Mutating a minibinder against an Aerococcus DNA-entry nuclease

The starting design is a 64-residue minibinder that lays two of its strands alongside strands of its target, the DNA-entry nuclease from Aerococcus (possibly just one domain of it). All structures and effects on binding here are computed, and none is measured in a laboratory.

Target: MYGKVIASEKTQNINGELHVVNPIVALQVPFLPTTISFAISCSFFVNSNQRKFDIKLEVIDHTDYLLGALEGGVSADNSDSENSTLSFDFSLSNVIFKNDGLHKVILYVEDEQVAEYSFTVFNQNIEI

Starting design: DDDDLLRIERVNVRLTDDDGSVSVAAGAEEVEDDDGEPTVASEVVVPDKNGRPRRLELWFRLRR

Modelled complex:
């Protein structure tokens, strides 16, 4: 099963289209720990008549600190289509960042890791 | 301090079928699950390509 995940500053739905605003690649923060609100957008491809999917998202840093985890699912009635894409847009508030360095957002579908998104946090103390 | 402030503000789910039909469900309402944890849940019924009703449900919670 193949998927995608992106972390961004926010998302917007405009005329039925999802707009991903400011994907997070390098996040500069004035101090740690700090809290950041941000969005996670993900998707996966379905090529079967499966109707129910268990989904988990994890945000974790290189020290194994878990910033947050989402678990749940989606269910859709059977359709005539054999192929579908499921796309998700999560808006999260007050995620606590404790460490600089590498962070990952990991998507699991039916207990299988199907996608991963990486970004870096920089603690920039600009004091002269 | 353990995530009391962390919350899901909104969830959108979009299903796109190979015939180009799109179904959208959105959840912003928190409900309590059996453990008193906030959970976002939503359900929508949309027509498929043949005009038949199709139900799309979602449910998500933060894990601690």
């Amino acid at each position: 099963m193949y998927g995608k995940v992106i972390a961004s500053e926010k998302t917007q739905n405009i005329n039925g289209e999802l707009h991903v605003v400011n994907p997070i690649v390098a996040l500069q923060v004035p101090f740690l720990p700090t809290t950041i609100s941000f969005a996670i957008s993900c998707s996966f491809f379905v090529n079967s008549n499966q109707r129910k999917f268990d989904i988990k998202l994890e945000v974790i840093d290189h020290t194994d600190y878990l910033l947050g985890a989402l678990e749940g699912g989606v269910s859709a009635d059977n359709s005539d289509s054999e192929n579908s894409t499921l796309s998700f847009d999560f808006s999260l508030s007050n995620v606590i960042f404790k460490n600089d360095g590498l962070h990952k957002v990991i998507l699991y579908v039916e207990d299988e890791q199907v996608a991963e998104y990486s970004f870096t946090v920089f603690n920039q103390n600009i004091e002269i | 301090d353990d995530d009391d402030l962390l919350r899901i503000e909104r969830v959108n789910v979009r299903l796109t079928d190979d015939d180009g039909s799109v179904s959208v469900a959105a959840g912003a309402e928190e409900v309590e699950d059996d453990d008193g944890e906030p959970t976002v849940a939503s359900e929508v019924v949309v027509p498929d390509k043949n005009g038949r009703p199709r139900r799309l449900e979602l449910w998500f919670r933060l894990r601690r």

The binder's first strand, R7 to T16, forms backbone hydrogen bonds with the target between S93 and T85. Its fifth strand, R55 to R63, does the same between the target's D77 and A69. Each design mutates the template, meaning the leading sequence at that point, and is compared with it. Mutations carry forward only when a design becomes the new template.

Problem: The binder's R55 pairs its backbone with the target's D77. What is your verdict on R55->P: a predicted help, a hindrance, or neither?

Solution: Neither, really. Proline lacks an amide hydrogen, and the pairing disappears, but its ring rests against D77. A bond at the end of the strand may be dispensable.

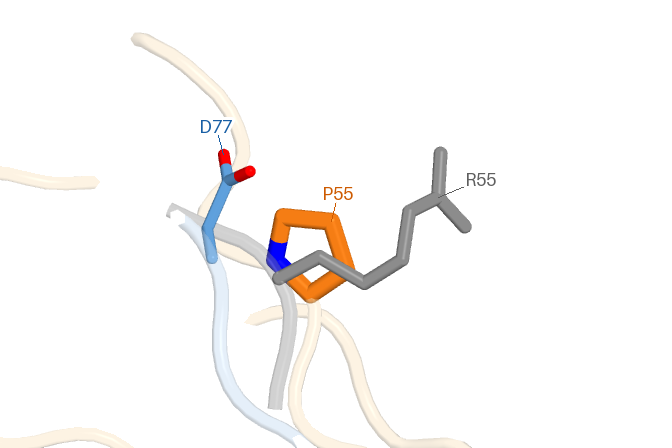
R55->P beside the target's D77, with the old side chain gray, the new one orange and the target blue. In every panel, a dashed line is a polar contact in that particular model; the text follows the consensus of the predictions, so the two can differ.

Problem: The binder's E9 hydrogen-bonds to the target's S91 and S93, and its loop residue D18 to the target's S81 and N83. Quick check on E9->Y with D18->L: predicted gain, loss, or wash?

Solution: Loss. Y9 keeps the backbone pairing but drops the bond to S93, while L18 makes no lasting contact. These polar patches probably suit small hydrogen-bonding groups, though either mutation could be responsible.

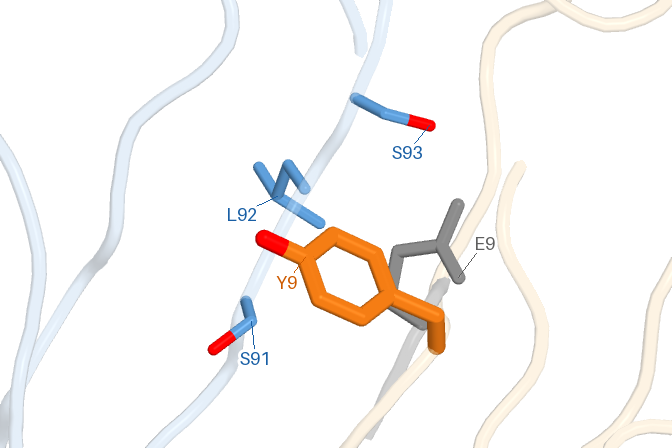
E9->Y near the target's S91, L92 and S93.

Problem: The binder's loop residue K49 has no regular partner, while its F60 nestles among the target's I55, G72, F88 and F90. Tell me plainly whether K49->E with F60->Y helps or harms predicted binding.

Solution: It harms. E49 also stays clear of the target, and Y60 touches only L70 and F90 there. A hydroxyl may be unwelcome in this oily spot, but the charge reversal could matter too.

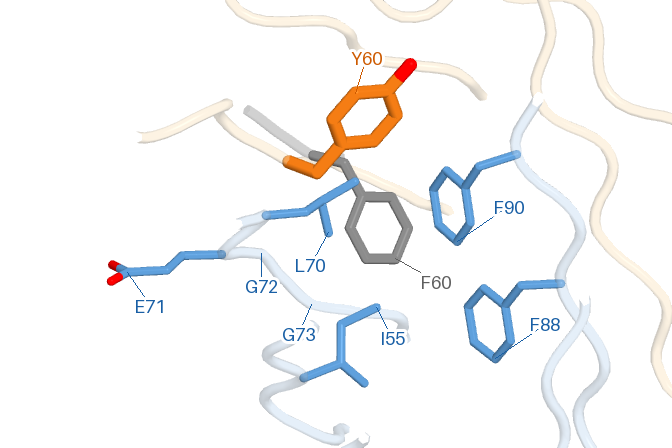
F60->Y among the target's I55, L70, F88 and F90.

Problem: The binder's R54 grazes the target's D77 and S79, and its R55 pairs with D77. Does R54->E with R55->A weaken or strengthen predicted binding?

Solution: It weakens it. A55 keeps the pairing, and E54 meets the target's N78. Since proline is tolerated at 55, suspicion falls on bringing negative charge near D77, though R54->E is not tested alone.

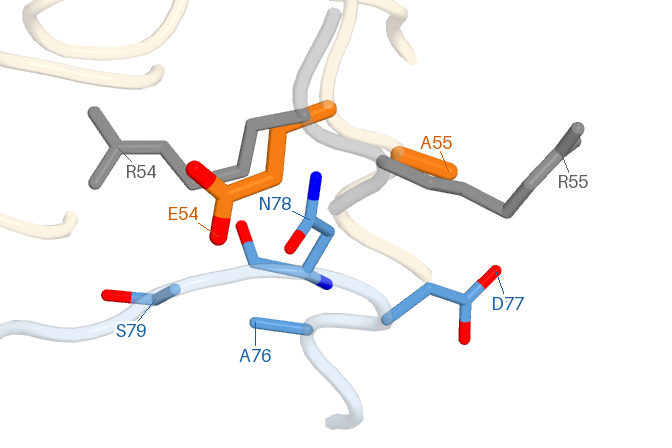
R54->E and R55->A near the target's D77, N78 and S79.

Problem: The binder's L15 leans on the target's L86. Would you call L15->N a predicted help, a hindrance, or neither?

Solution: Neither. N15 still touches L86 and adds a hydrogen bond to the target's S84, which may offset the lost hydrophobic surface.

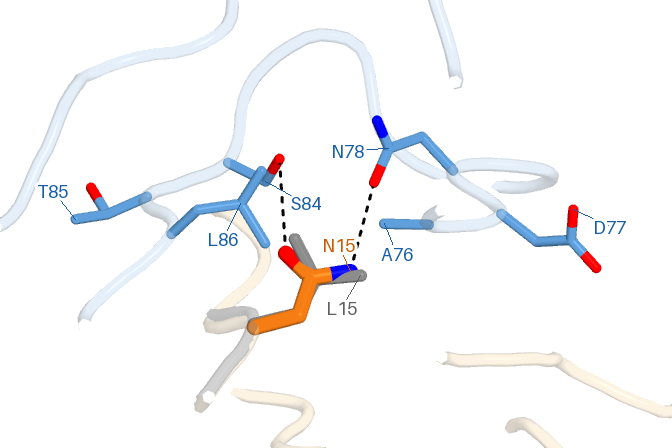
L15->N beside the target's S84 and L86.

Problem: D1, at the binder's tip, only brushes the target's I96. Is D1->N a predicted gain, loss, or wash?

Solution: A wash. N1 has no lasting contact, so this end of the chain probably contributes little.

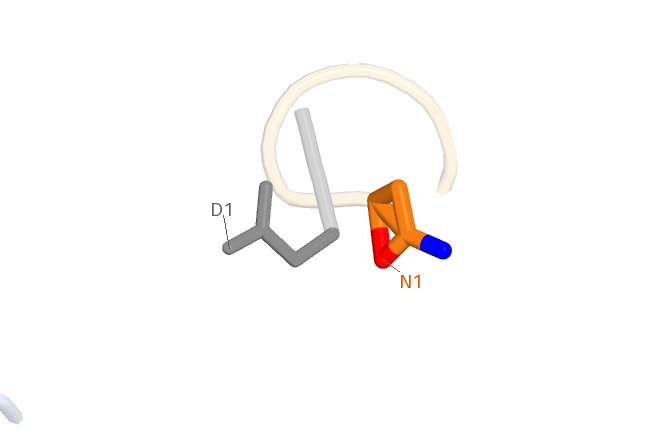
D1->N, with no target residue near enough to draw.

Problem: The binder's R7 pairs with the target's S93, while its loop residue D17 touches the target's S81 and hydrogen-bonds to S84. Does R7->Y with D17->H help or harm predicted binding?

Solution: It harms. Y7 keeps the pairing and lies against S93, while H17 trades both serines for the target's E82. The salt bridge from the binder's R10 to the target's D89 also goes. The shifted loop contacts might be the cost, but the mutations cannot be separated.

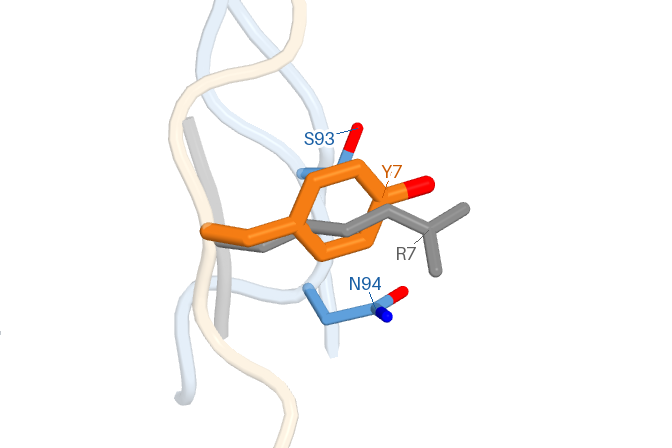
R7->Y beside the target's S93 and N94.

Problem: The binder's R63 pairs with the target's A69, touches its E71 and forms a salt bridge with its E58. Should we expect R63->E to weaken or strengthen binding?

Solution: Neither; predicted binding is steady. The salt bridge goes and E63 sits near the like-charged E71, yet the backbone pairing survives, and that may matter more here.

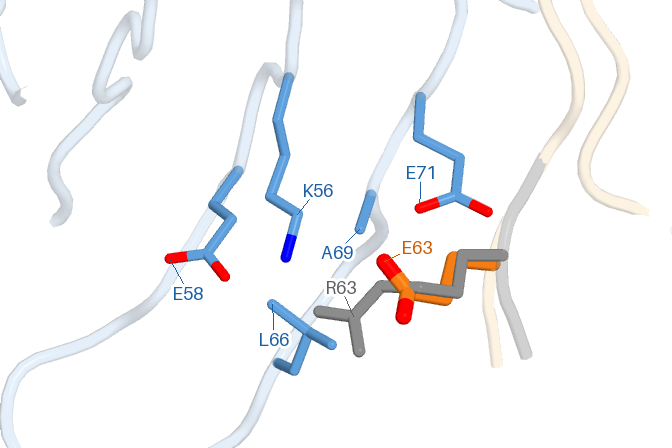
R63->E near the target's E58, A69 and E71.

Problem: The binder's R14 pairs with the target's S87 and hydrogen-bonds to the backbone of its G16. Your verdict on R14->Q: a predicted help, a hindrance, or neither?

Solution: Neither, really. Q14 keeps the pairing and releases G16, suggesting that this extra bond is optional.

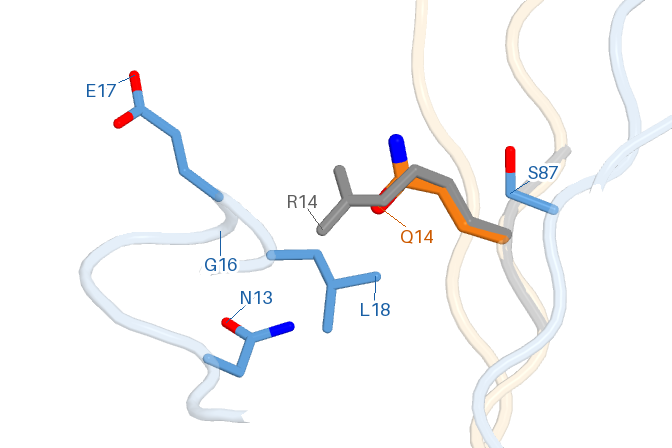
R14->Q near the target's G16 and S87.

Problem: The binder's R14 holds those same partners, and its L56 rests on the target's A76. Quick check on R14->N with L56->H: predicted gain, loss, or wash?

Solution: Loss. N14 keeps the same pairing as glutamine, and H56 still touches A76. Histidine may be too polar there, or asparagine, a poor strand former, may unsettle the first strand.

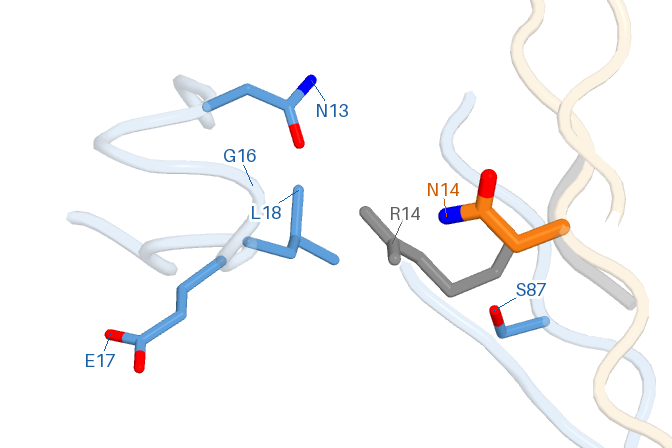
R14->N near the target's G16 and S87.

Problem: The binder's loop residue L5 touches the target's N94 and hydrogen-bonds to it through the backbone. Tell me whether L5->D helps or harms predicted binding.

Solution: Neither. D5 keeps both interactions, so a hydrophobic side chain seems unnecessary here.

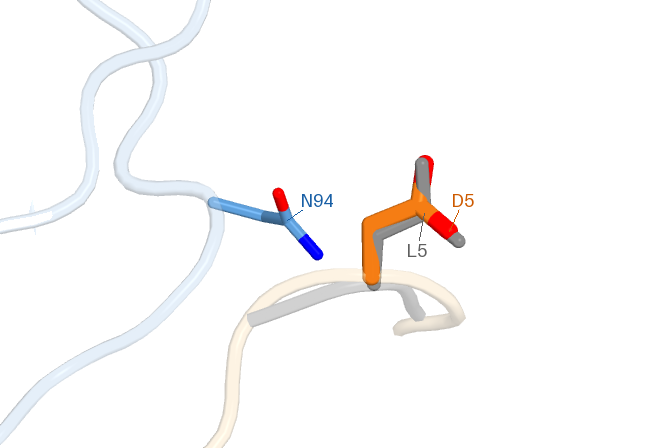
L5->D beside the target's N94.

Problem: The binder's R61 has a backbone pairing and a salt bridge with the target's E71, and its R63 bridges to the target's E58. Does R61->N with R63->E weaken or strengthen predicted binding?

Solution: It weakens it. The backbone pairings persist, but both salt bridges vanish and E63 sits near E71. Because R63->E alone is tolerated, R61->N looks like the deciding change, perhaps by removing the remaining positive partner for this acidic patch.

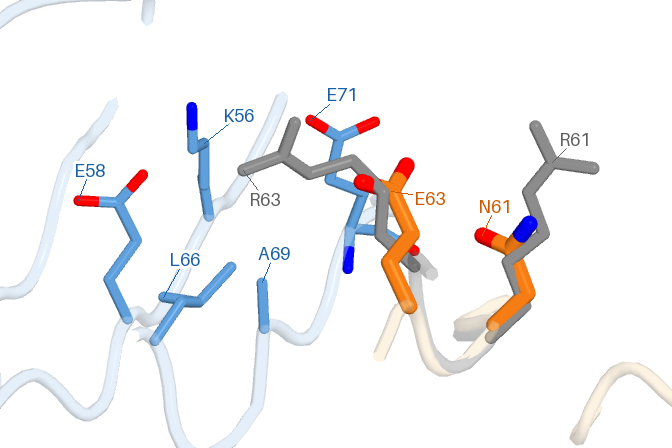
R61->N and R63->E near the target's E58, A69 and E71.

Problem: The binder's F60 sits among the target's I55, G72, F88 and F90. Is F60->L a predicted help, a hindrance, or neither?

Solution: Neither, although L60 retains only F90 of those partners. Beside the tyrosine design, this hints that staying nonpolar matters more than having a ring.

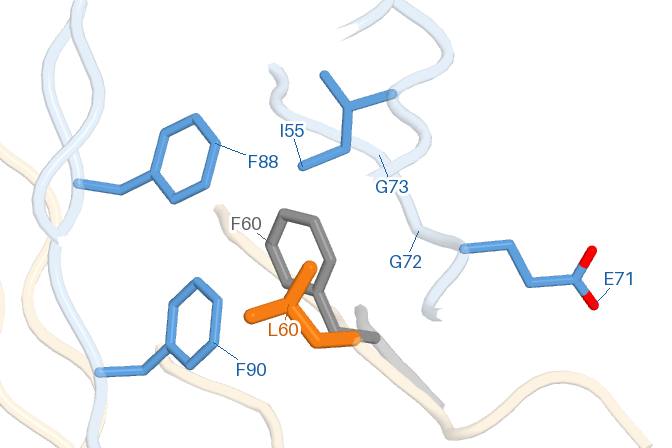
F60->L among the target's I55, G72, F88 and F90.

Problem: The binder's V13 lies against the target's F88, and its R14 bonds to the target's S87 and G16. Quick check on V13->D with R14->D: predicted gain, loss, or wash?

Solution: A large loss. The prediction no longer places the binder reliably, so new contacts cannot be read. A charge facing F88 is probably costly, and adjacent aspartates may also disrupt the strand.

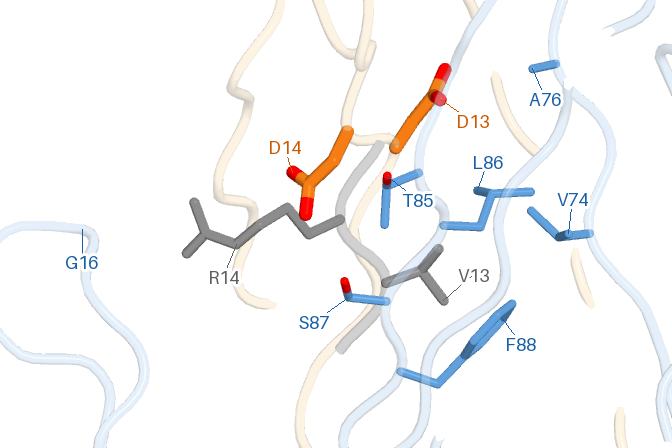
V13->D and R14->D laid onto the template's pose, near the target's G16, S87 and F88.

Problem: The binder's N12 pairs its backbone with the target's D89. Tell me plainly whether N12->T helps or harms predicted binding.

Solution: It helps, and this design becomes the template. T12 makes the same pairing, and the binder's F60 now also touches the target's G73. The contacts explain little, but threonine's branched side chain favors strands and may steady this one.

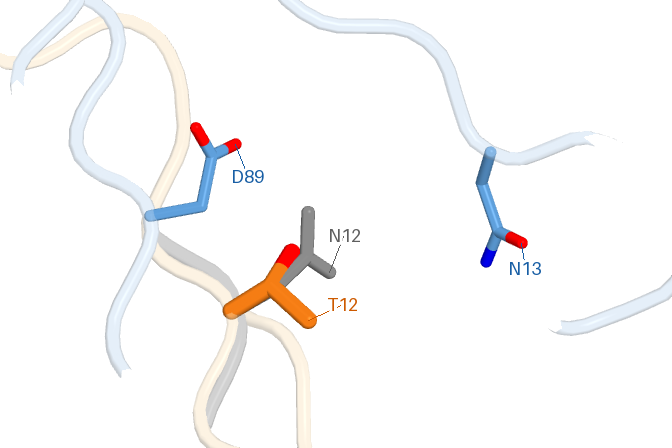
N12->T near the target's N13 and D89.

Problem: The binder's loop residue L6 touches the target's V95, while S21, on the binder's second strand, has no regular partner. Does L6->P with S21->V weaken or strengthen predicted binding?

Solution: It strengthens it, and both mutations join N12->T in the template. P6 contacts the target's N94, V95 and I96, and the binder's D3 gains a backbone hydrogen bond to N94. V21 stays away from the target. Proline may fix the loop's shape and valine may firm up its own strand, but neither is tested alone.

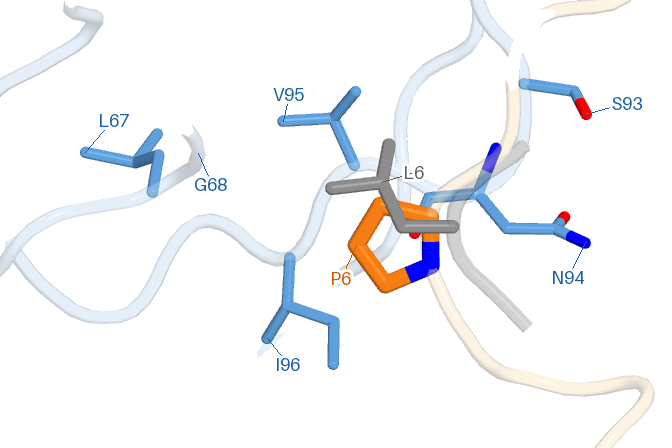
L6->P beside the target's N94, V95 and I96.

Problem: In the updated template, the binder's V13 still lies against the target's F88. What is your verdict on V13->A: a predicted help, a hindrance, or neither?

Solution: Neither, so valine stays. A13 still reaches F88. Given the aspartate design, this position seems to care more about being nonpolar than about size.

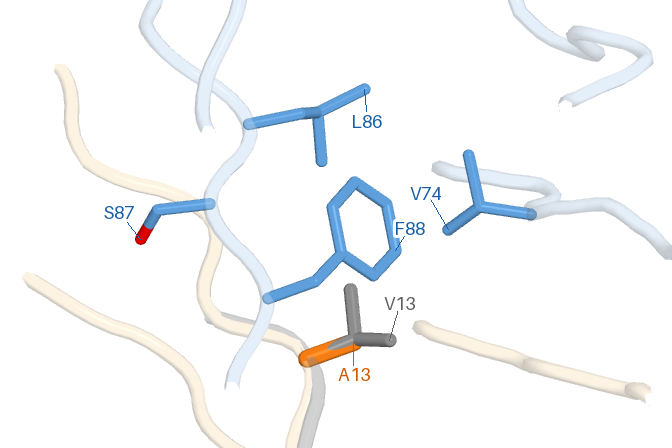
V13->A near the target's L86 and F88.

The best design overall carries L6->P, N12->T and S21->V. It has a confidently modelled interface and is predicted to bind far better than the start.

Final design: DDDDLPRIERVTVRLTDDDGVVSVAAGAEEVEDDDGEPTVASEVVVPDKNGRPRRLELWFRLRR

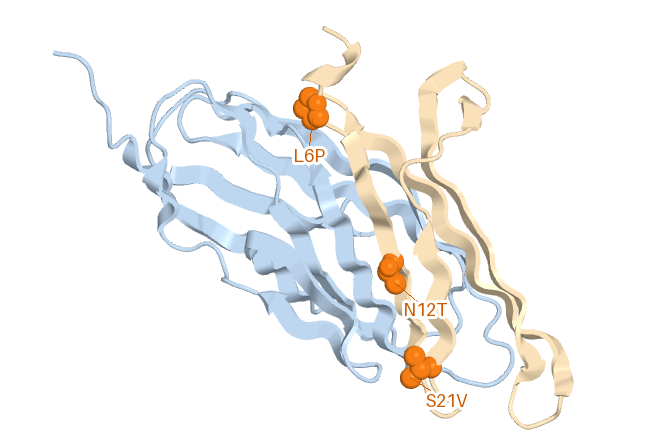
The final complex, with the target pale blue, the binder pale orange and the side chains that differ from the start as orange spheres.

So what does this target want? The predictions favor two binder strands that pair with the target's T85 to S93 and A69 to D77, with strand-friendly residues such as threonine at binder position 12. They favor nonpolar side chains at binder positions 13 and 60, facing the target's F88 and F90, with some freedom in size. The binder's I8, V11, W59 and L62 also line the interface, though none is mutated here.

Around that core, the predictions favor keeping the binder's R61 opposite the target's E71, and proline at binder position 6 together with valine at 21. Binder positions 1, 5, 14, 15, 55 and 63 each accept a substitution with little predicted effect.

Above all, they disfavor aspartates at binder positions 13 and 14 together. They also discourage removing both arginines at 61 and 63. On less certain evidence from paired mutations, avoid tyrosine at 60, glutamate at 54, histidine at 56 and replacing the loop aspartates at 17 and 18.